Substitutions in a minibinder against a GIY-YIG nuclease family protein

The target is a GIY-YIG nuclease family protein from a Betaproteobacteria bacterium. Its binding site combines the face of a helix, the loops at either end, and neighboring strands.

Target sequence: MAHLSTRALAARARAAKRWYVYLILCRRGAIYTGIARNVAVRYAQHVAGTGARYTHANPPSCLLVKFACLNQSEASRMEAAIKRLAASDKRKLVDKTGATVRKLLFG

Starting minibinder, 88 residues: MAKIRLEYGDIYIEIVIPEDILPTDTDLYLTTQVAQLLAPMFKAHGISKKEMDKFFKKLENSPDGAEEFFKLMFKKFAELIKKKKKKQ

Folding the sequences together gives this model.
Amino acid sequence: MAHLSTRALAARARAAKRWYVYLILCRRGAIYTGIARNVAVRYAQHVAGTGARYTHANPPSCLLVKFACLNQSEASRMEAAIKRLAASDKRKLVDKTGATVRKLLFG
Amino acid sequence: MAKIRLEYGDIYIEIVIPEDILPTDTDLYLTTQVAQLLAPMFKAHGISKKEMDKFFKKLENSPDGAEEFFKLMFKKFAELIKKKKKKQ
Repeated sequence: MAHLSTRALAARARAAKRWYVYLILCRRGAIYTGIARNVAVRYAQHVAGTGARYTHANPPSCLLVKFACLNQSEASRMEAAIKRLAASDKRKLVDKTGATVRKLLFG
Repeated sequence: MAKIRLEYGDIYIEIVIPEDILPTDTDLYLTTQVAQLLAPMFKAHGISKKEMDKFFKKLENSPDGAEEFFKLMFKKFAELIKKKKKKQ
């Protein structure tokens, strides 16, 4: 029991709460926006054709970016804001940090 | 150049990470590569859509992450394949 540090326990607790907003480049250049607890699993679902209707019809090419959020509520807010962007503006998010994106969307 | 090797029995995946990828980008790259390899492997081993849904559902609330998660996922995939072969 004493083999896990307080820092390690806190990191595990934070990871358990964390949600992500993510962007997928699909065939024909479309960008799909979603949220998940585990982006690796969610992306694999999209590639297998069991993820979403849109990505079933427009298969994924790659995972462009993911941004860590405090919780599901924040991820949902970011998702909605990103979905309102034009495709060209969504693409500009790929090389940015989550902090920068929050500033661009909400600042 | 770094390599991540996943090997269970006769199932093998090796993913080569480009030198110009930053640590945070490694996670995105691995996510893409692993998913692209898993999809045809499901098909090649006769794993139904229903079985795939079950597989992913068991893992979807796992903490997102690092190389350790990919190793766990591949181990679970290999276990599924072994179960499938024993029924045949």

All structures and binding effects here are computed, not measured, and may be mistaken.

The binder's first helix lies across target A40, Y43, A44 and V47 and the strand from S61 to K66. Its second and third helices also meet the target helix, and the loop between them sits by target N38. Each round alters the parent, meaning the best design so far.

Round 1 tries N61D: predicted binding improves over the parent. In the binder's loop, N61 only grazes target R37, whereas D61 forms a salt bridge with it. Aspartate is about the size of asparagine, so it probably adds an attraction without needing more room. N61D is carried forward.

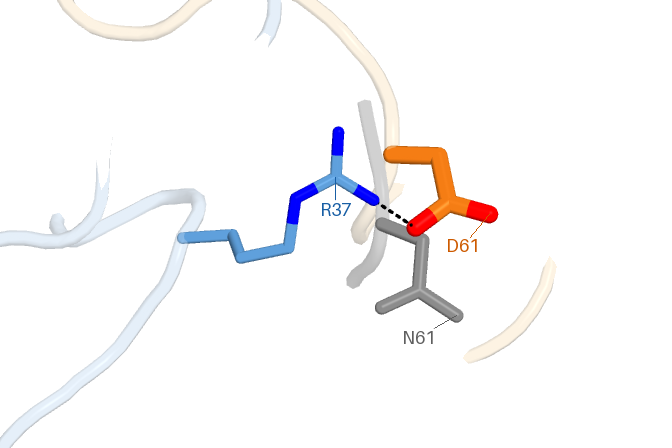
N61D beside target R37, with the old side chain in gray, the new one in orange and target residues in blue. Dashes in these pictures mark polar contacts in a single prediction; the text counts only contacts that most of the models share.

In round 2, L28N+T31V lowers predicted binding sharply. In the parent's first helix, L28 rests on target L63, V65 and K66, and T31 on target A40, Y43 and L63. The variant cannot be placed reliably, so its contacts are unknown and neither substitution can be singled out. The parent stays.

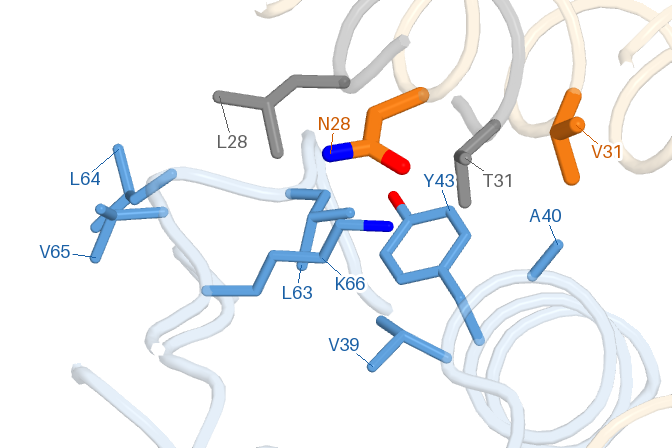
L28N+T31V overlaid on the parent's pose, near target A40, Y43, L63, V65 and K66.

With V16D+L59V in round 3, binding is expected to decrease relative to the parent. Binder position 16, on the second strand, has no lasting target contact either way. In the second helix, L59 brushes target N38 and V41, while V59 settles against V41. Binder F42 gains target A48, but binder T31, A35 and F56 lose target Y43, V47 and V41, respectively. The helices may have shifted, and the pair is dropped.

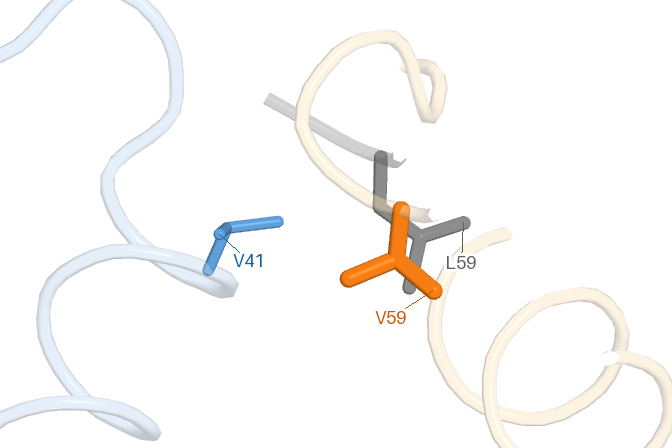
L59V beside target V41.

Round 4 computes much weaker binding for D27L+D64L. In the parent, D27 on the first helix and D64 in the loop both form salt bridges with target K66. D64 also touches target Y20, N38 and V39 and hydrogen-bonds to the backbone of V39 and A40. Aspartate suits the exposed amides at the start of a helix, and leucine can neither bond to them nor pair with lysine. That may explain why no dependable pose emerges. The parent is kept.

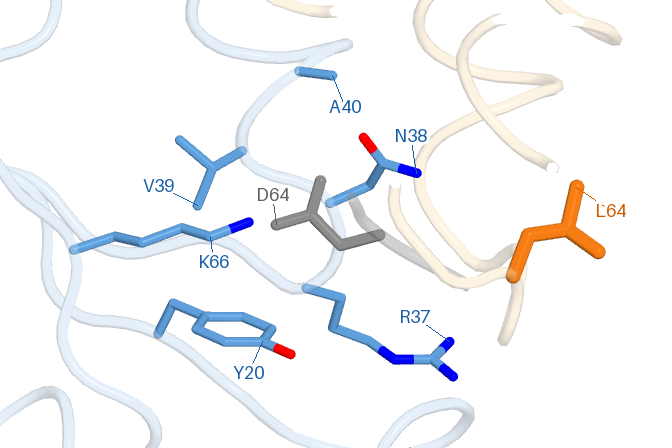
D64L overlaid on the parent's pose, among target Y20, N38, V39, A40 and K66.

Against the parent, round 5's D61E+D64V is predicted to make a far poorer binder. Its placement is uncertain. Glutamate retains the charge that binder D61 offers target R37, whereas valine cannot reproduce the backbone hydrogen bonds or salt bridge of binder D64. Losing D64 is the likelier cause, although it is not tested alone. Both aspartates stay.

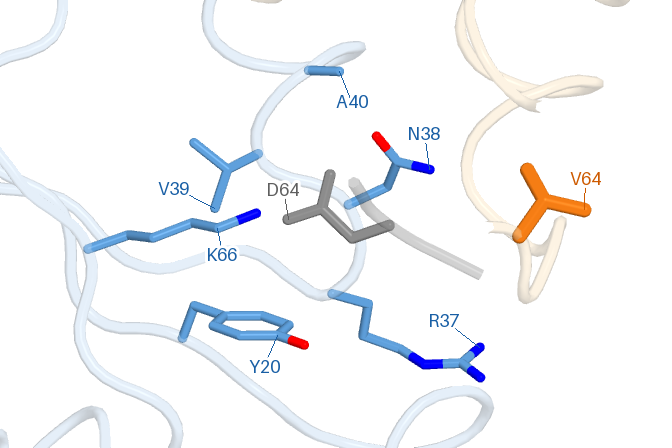
D64V overlaid on the parent's pose, among target Y20, N38, V39, A40 and K66.

Round 6 tries A39E+L59K: predicted binding deteriorates greatly versus the parent. Binder A39, on the first helix, lies against target V47, and binder L59 skims target N38 and V41. Long charged side chains may be hard to accommodate beside these valines, but the variant gives no reliable complex in which to check. It is set aside.

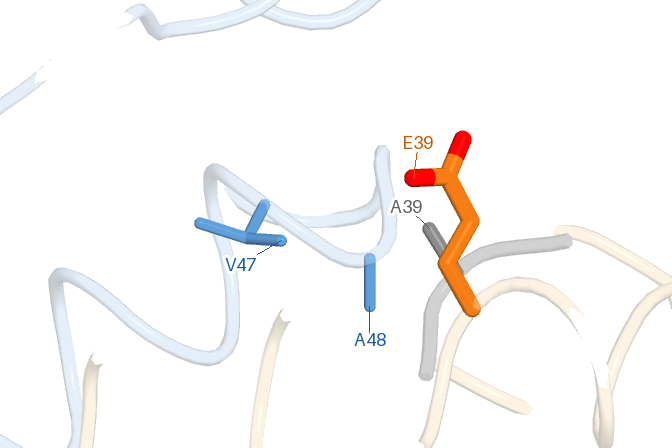
A39E beside target V47 and A48.

In round 7, Y8A+F56Y raises predicted binding. Binder position 8, on the first strand, makes no stable target contact before or after. On the second helix, Y56 keeps the contacts of F56 with target V41, A44 and Q45. Binder E60 gains a hydrogen bond to Q45, binder M52 trades target T50 for A48, and binder A39 loses target V47. The second helix may be seated better, though this round cannot divide the credit. Both substitutions join N61D in the parent.

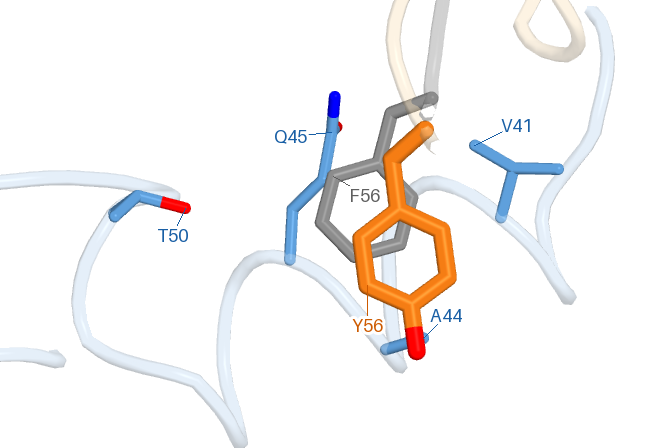
F56Y with target V41, A44, Q45 and T50.

With K57H in round 8, binding is expected to stay level with the parent. Lysine and histidine alike only just reach target Q45 from the second helix, so this side chain probably contributes little. The parent keeps K57.

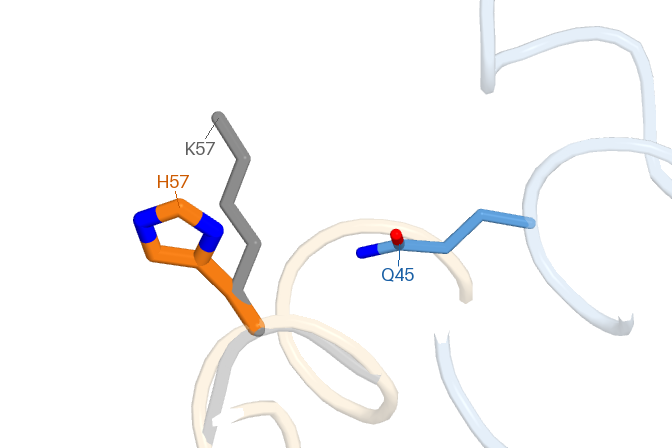
K57H beside target Q45.

Round 9 computes weaker binding for Y56F. The ring still covers target V41, A44 and Q45, but the hydrogen bond from binder E60 to Q45 disappears. Because binder A8 remains, this reversal isolates a benefit of tyrosine, whose hydroxyl may favor the polar arrangement around Q45. Y56 is retained.

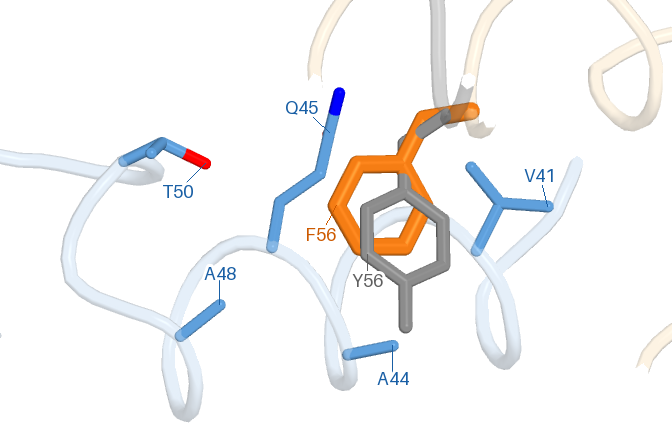
Y56F with target V41, A44, Q45, A48 and T50.

Against the parent, round 10's T31V+L59V is predicted to bind far more poorly. Binder V31 meets target A40, Y43 and L63 just as threonine does, binder V59 rests on target V41, and binder M52 loses target A48. These modest changes do not explain so large a drop. Valine has threonine's shape without its hydroxyl, so that group may matter, but L59V could also contribute. Neither is kept.

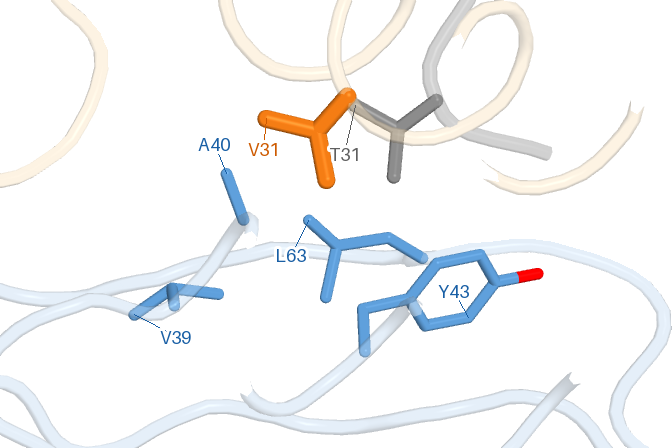
T31V among target V39, A40, Y43 and L63.

Round 11 tries Y56F+S62G: predicted binding deteriorates steeply versus the parent. Binder F56 holds only target A44, and binder E60 loses its bond to Q45. In the loop, G62 keeps the backbone bond to target N38 and adds one to K17, while binder D61 reaches target R14. Binder D64 leaves target N38 and moves its salt bridge from target K66 to K17. Glycine's flexibility may let the loop slip into a less useful position, so new contacts need not mean progress. The parent stands.

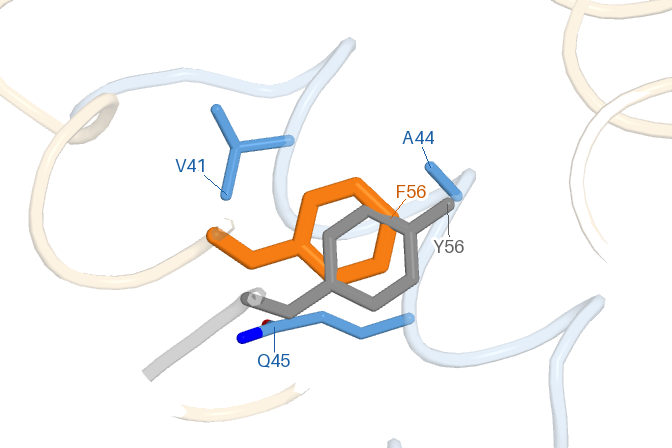
Y56F with target V41, A44 and Q45.

In round 12, A35S+Y56F lowers predicted binding. On the first helix, S35 keeps alanine's contacts with target Y43, A44 and V47, while binder F56 loses target V41. Binder D64 gains a hydrogen bond to target Y20, but it and binder F69 both lose target N38. Since Y56F is unfavorable alone, serine's share is unclear. The pair is dropped.

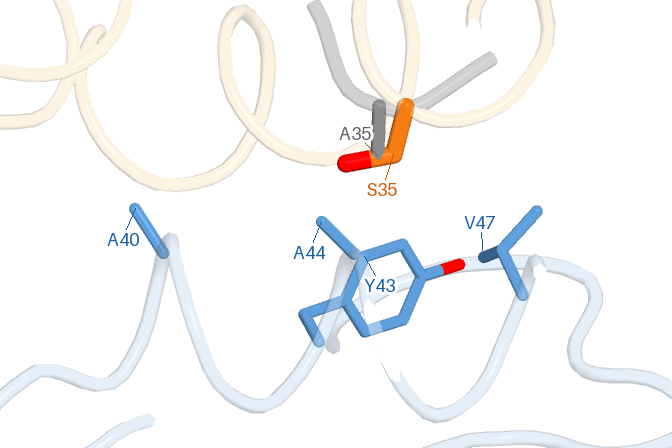
A35S among target A40, Y43, A44 and V47.

With L22S+L28N in round 13, binding is expected to remain about level with the parent, which is kept. Binder loop position 22 has no persistent target contact in either form. Binder N28 still touches target L63 but gives up V65 and K66. Leucine's broader packing thus seems dispensable here, which points toward T31V as the trouble in round 2.

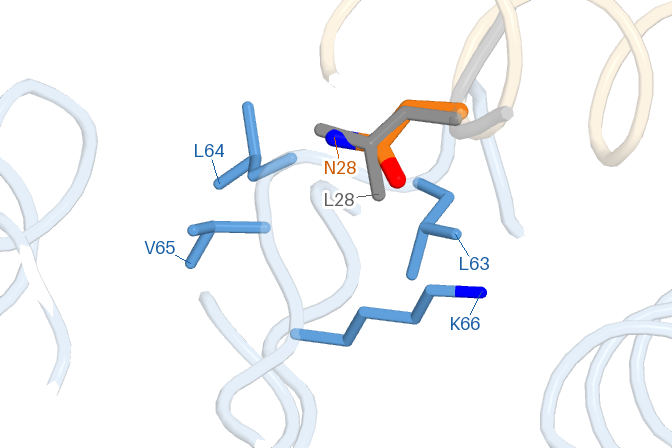
L28N beside target L63, L64, V65 and K66.

Round 14 computes much weaker binding for L28N+G65D. Binder N28 touches target L63 and hydrogen-bonds to the backbone of target L64. Binder loop position 65 has no steady partner on the target before or after. Nearby, binder D64 gains a bond to target Y20, but D64 and binder F69 lose target N38, and binder E60 loses its bond to Q45. Given round 13, suspicion falls on G65D. The parent is unchanged.

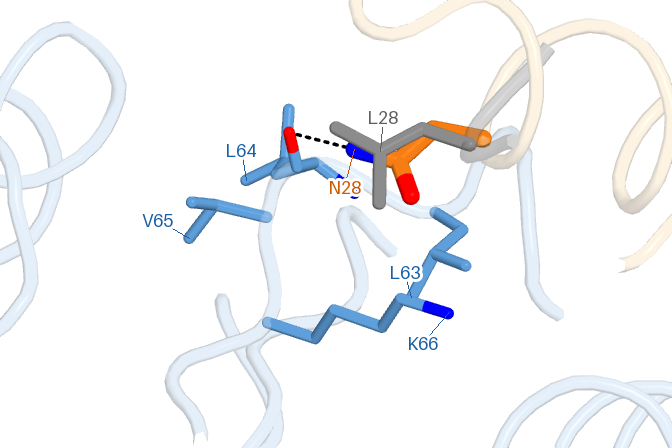
L28N along the target strand from L63 to K66.

Against the parent, G65D alone in round 15 is predicted to make a far poorer binder. The aspartate again makes no lasting target contact, and again binder D64 and F69 lose target N38. This substitution is therefore enough for a large loss. Glycine allows backbone angles that other residues resist, and the loop may need them to present its neighbors to the target. G65 stays.

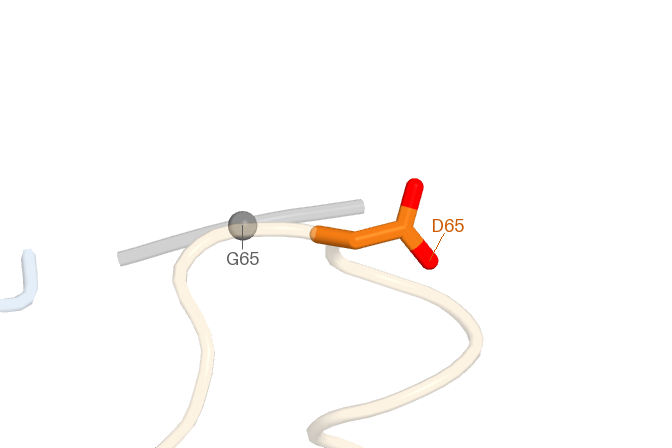
G65D, with no target residue near enough to be drawn.

Round 16 tries L28N+A35S: predicted binding deteriorates versus the parent. Binder N28 exchanges packing on target V65 and K66 for a backbone bond to target L64, and binder S35 keeps target Y43 and A44 but loses V47. Both variants containing A35S fare worse, which suggests, without isolating it, that a hydroxyl suits this largely nonpolar patch poorly. Neither substitution is adopted.

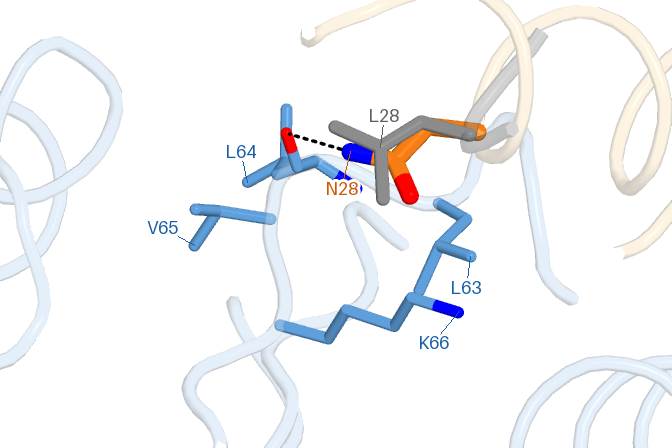
L28N next to target L63, L64, V65 and K66.

The best design overall is the one from round 7, Y8A+F56Y+N61D. It is predicted to bind better than the start, and its interface is modelled with confidence.

Final sequence: MAKIRLEAGDIYIEIVIPEDILPTDTDLYLTTQVAQLLAPMFKAHGISKKEMDKFYKKLEDSPDGAEEFFKLMFKKFAELIKKKKKKQ

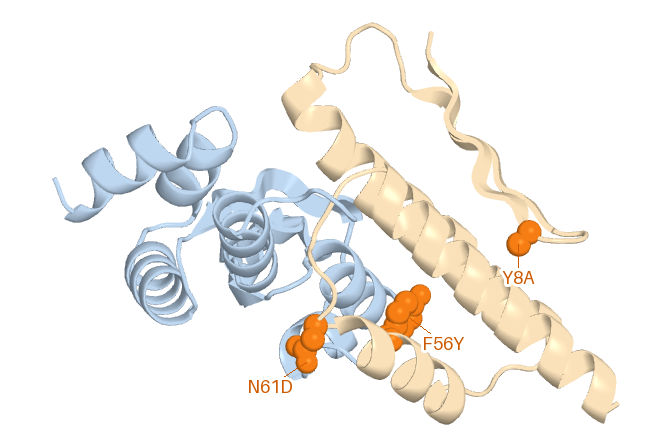
The final complex, with the target in pale blue, the binder in pale orange and the side chains of Y8A+F56Y+N61D as orange spheres.

The predictions favor a binder that covers the target helix and meets its first turn with a well-shaped loop. In that loop they favor aspartate at 64, for the backbone of target V39 and A40 and the charge of K66, and glycine at 65. Serine at 62 is the safer choice over glycine. Aspartate at 61 helps, although its salt bridge to target R37 is not among the final model's contacts.

On the binder's second helix, tyrosine at 56 is preferred over phenylalanine against target V41, A44 and Q45, with binder E60 bonding to Q45. On the third, the aromatic F69 and F70 cover target A40. The first helix appears best served by threonine at 31 and a small nonpolar residue at 35, while binder T32 and Q36 bond to the target strand's backbone and D27 pairs with target K66. Binder positions 22, 28 and 57 seem more tolerant.

The predictions argue against aspartate at binder position 65 and, on the weaker evidence of paired substitutions, against hydrophobic replacements for D64, valine at 31 or 59, and new charges beside target V41 and V47.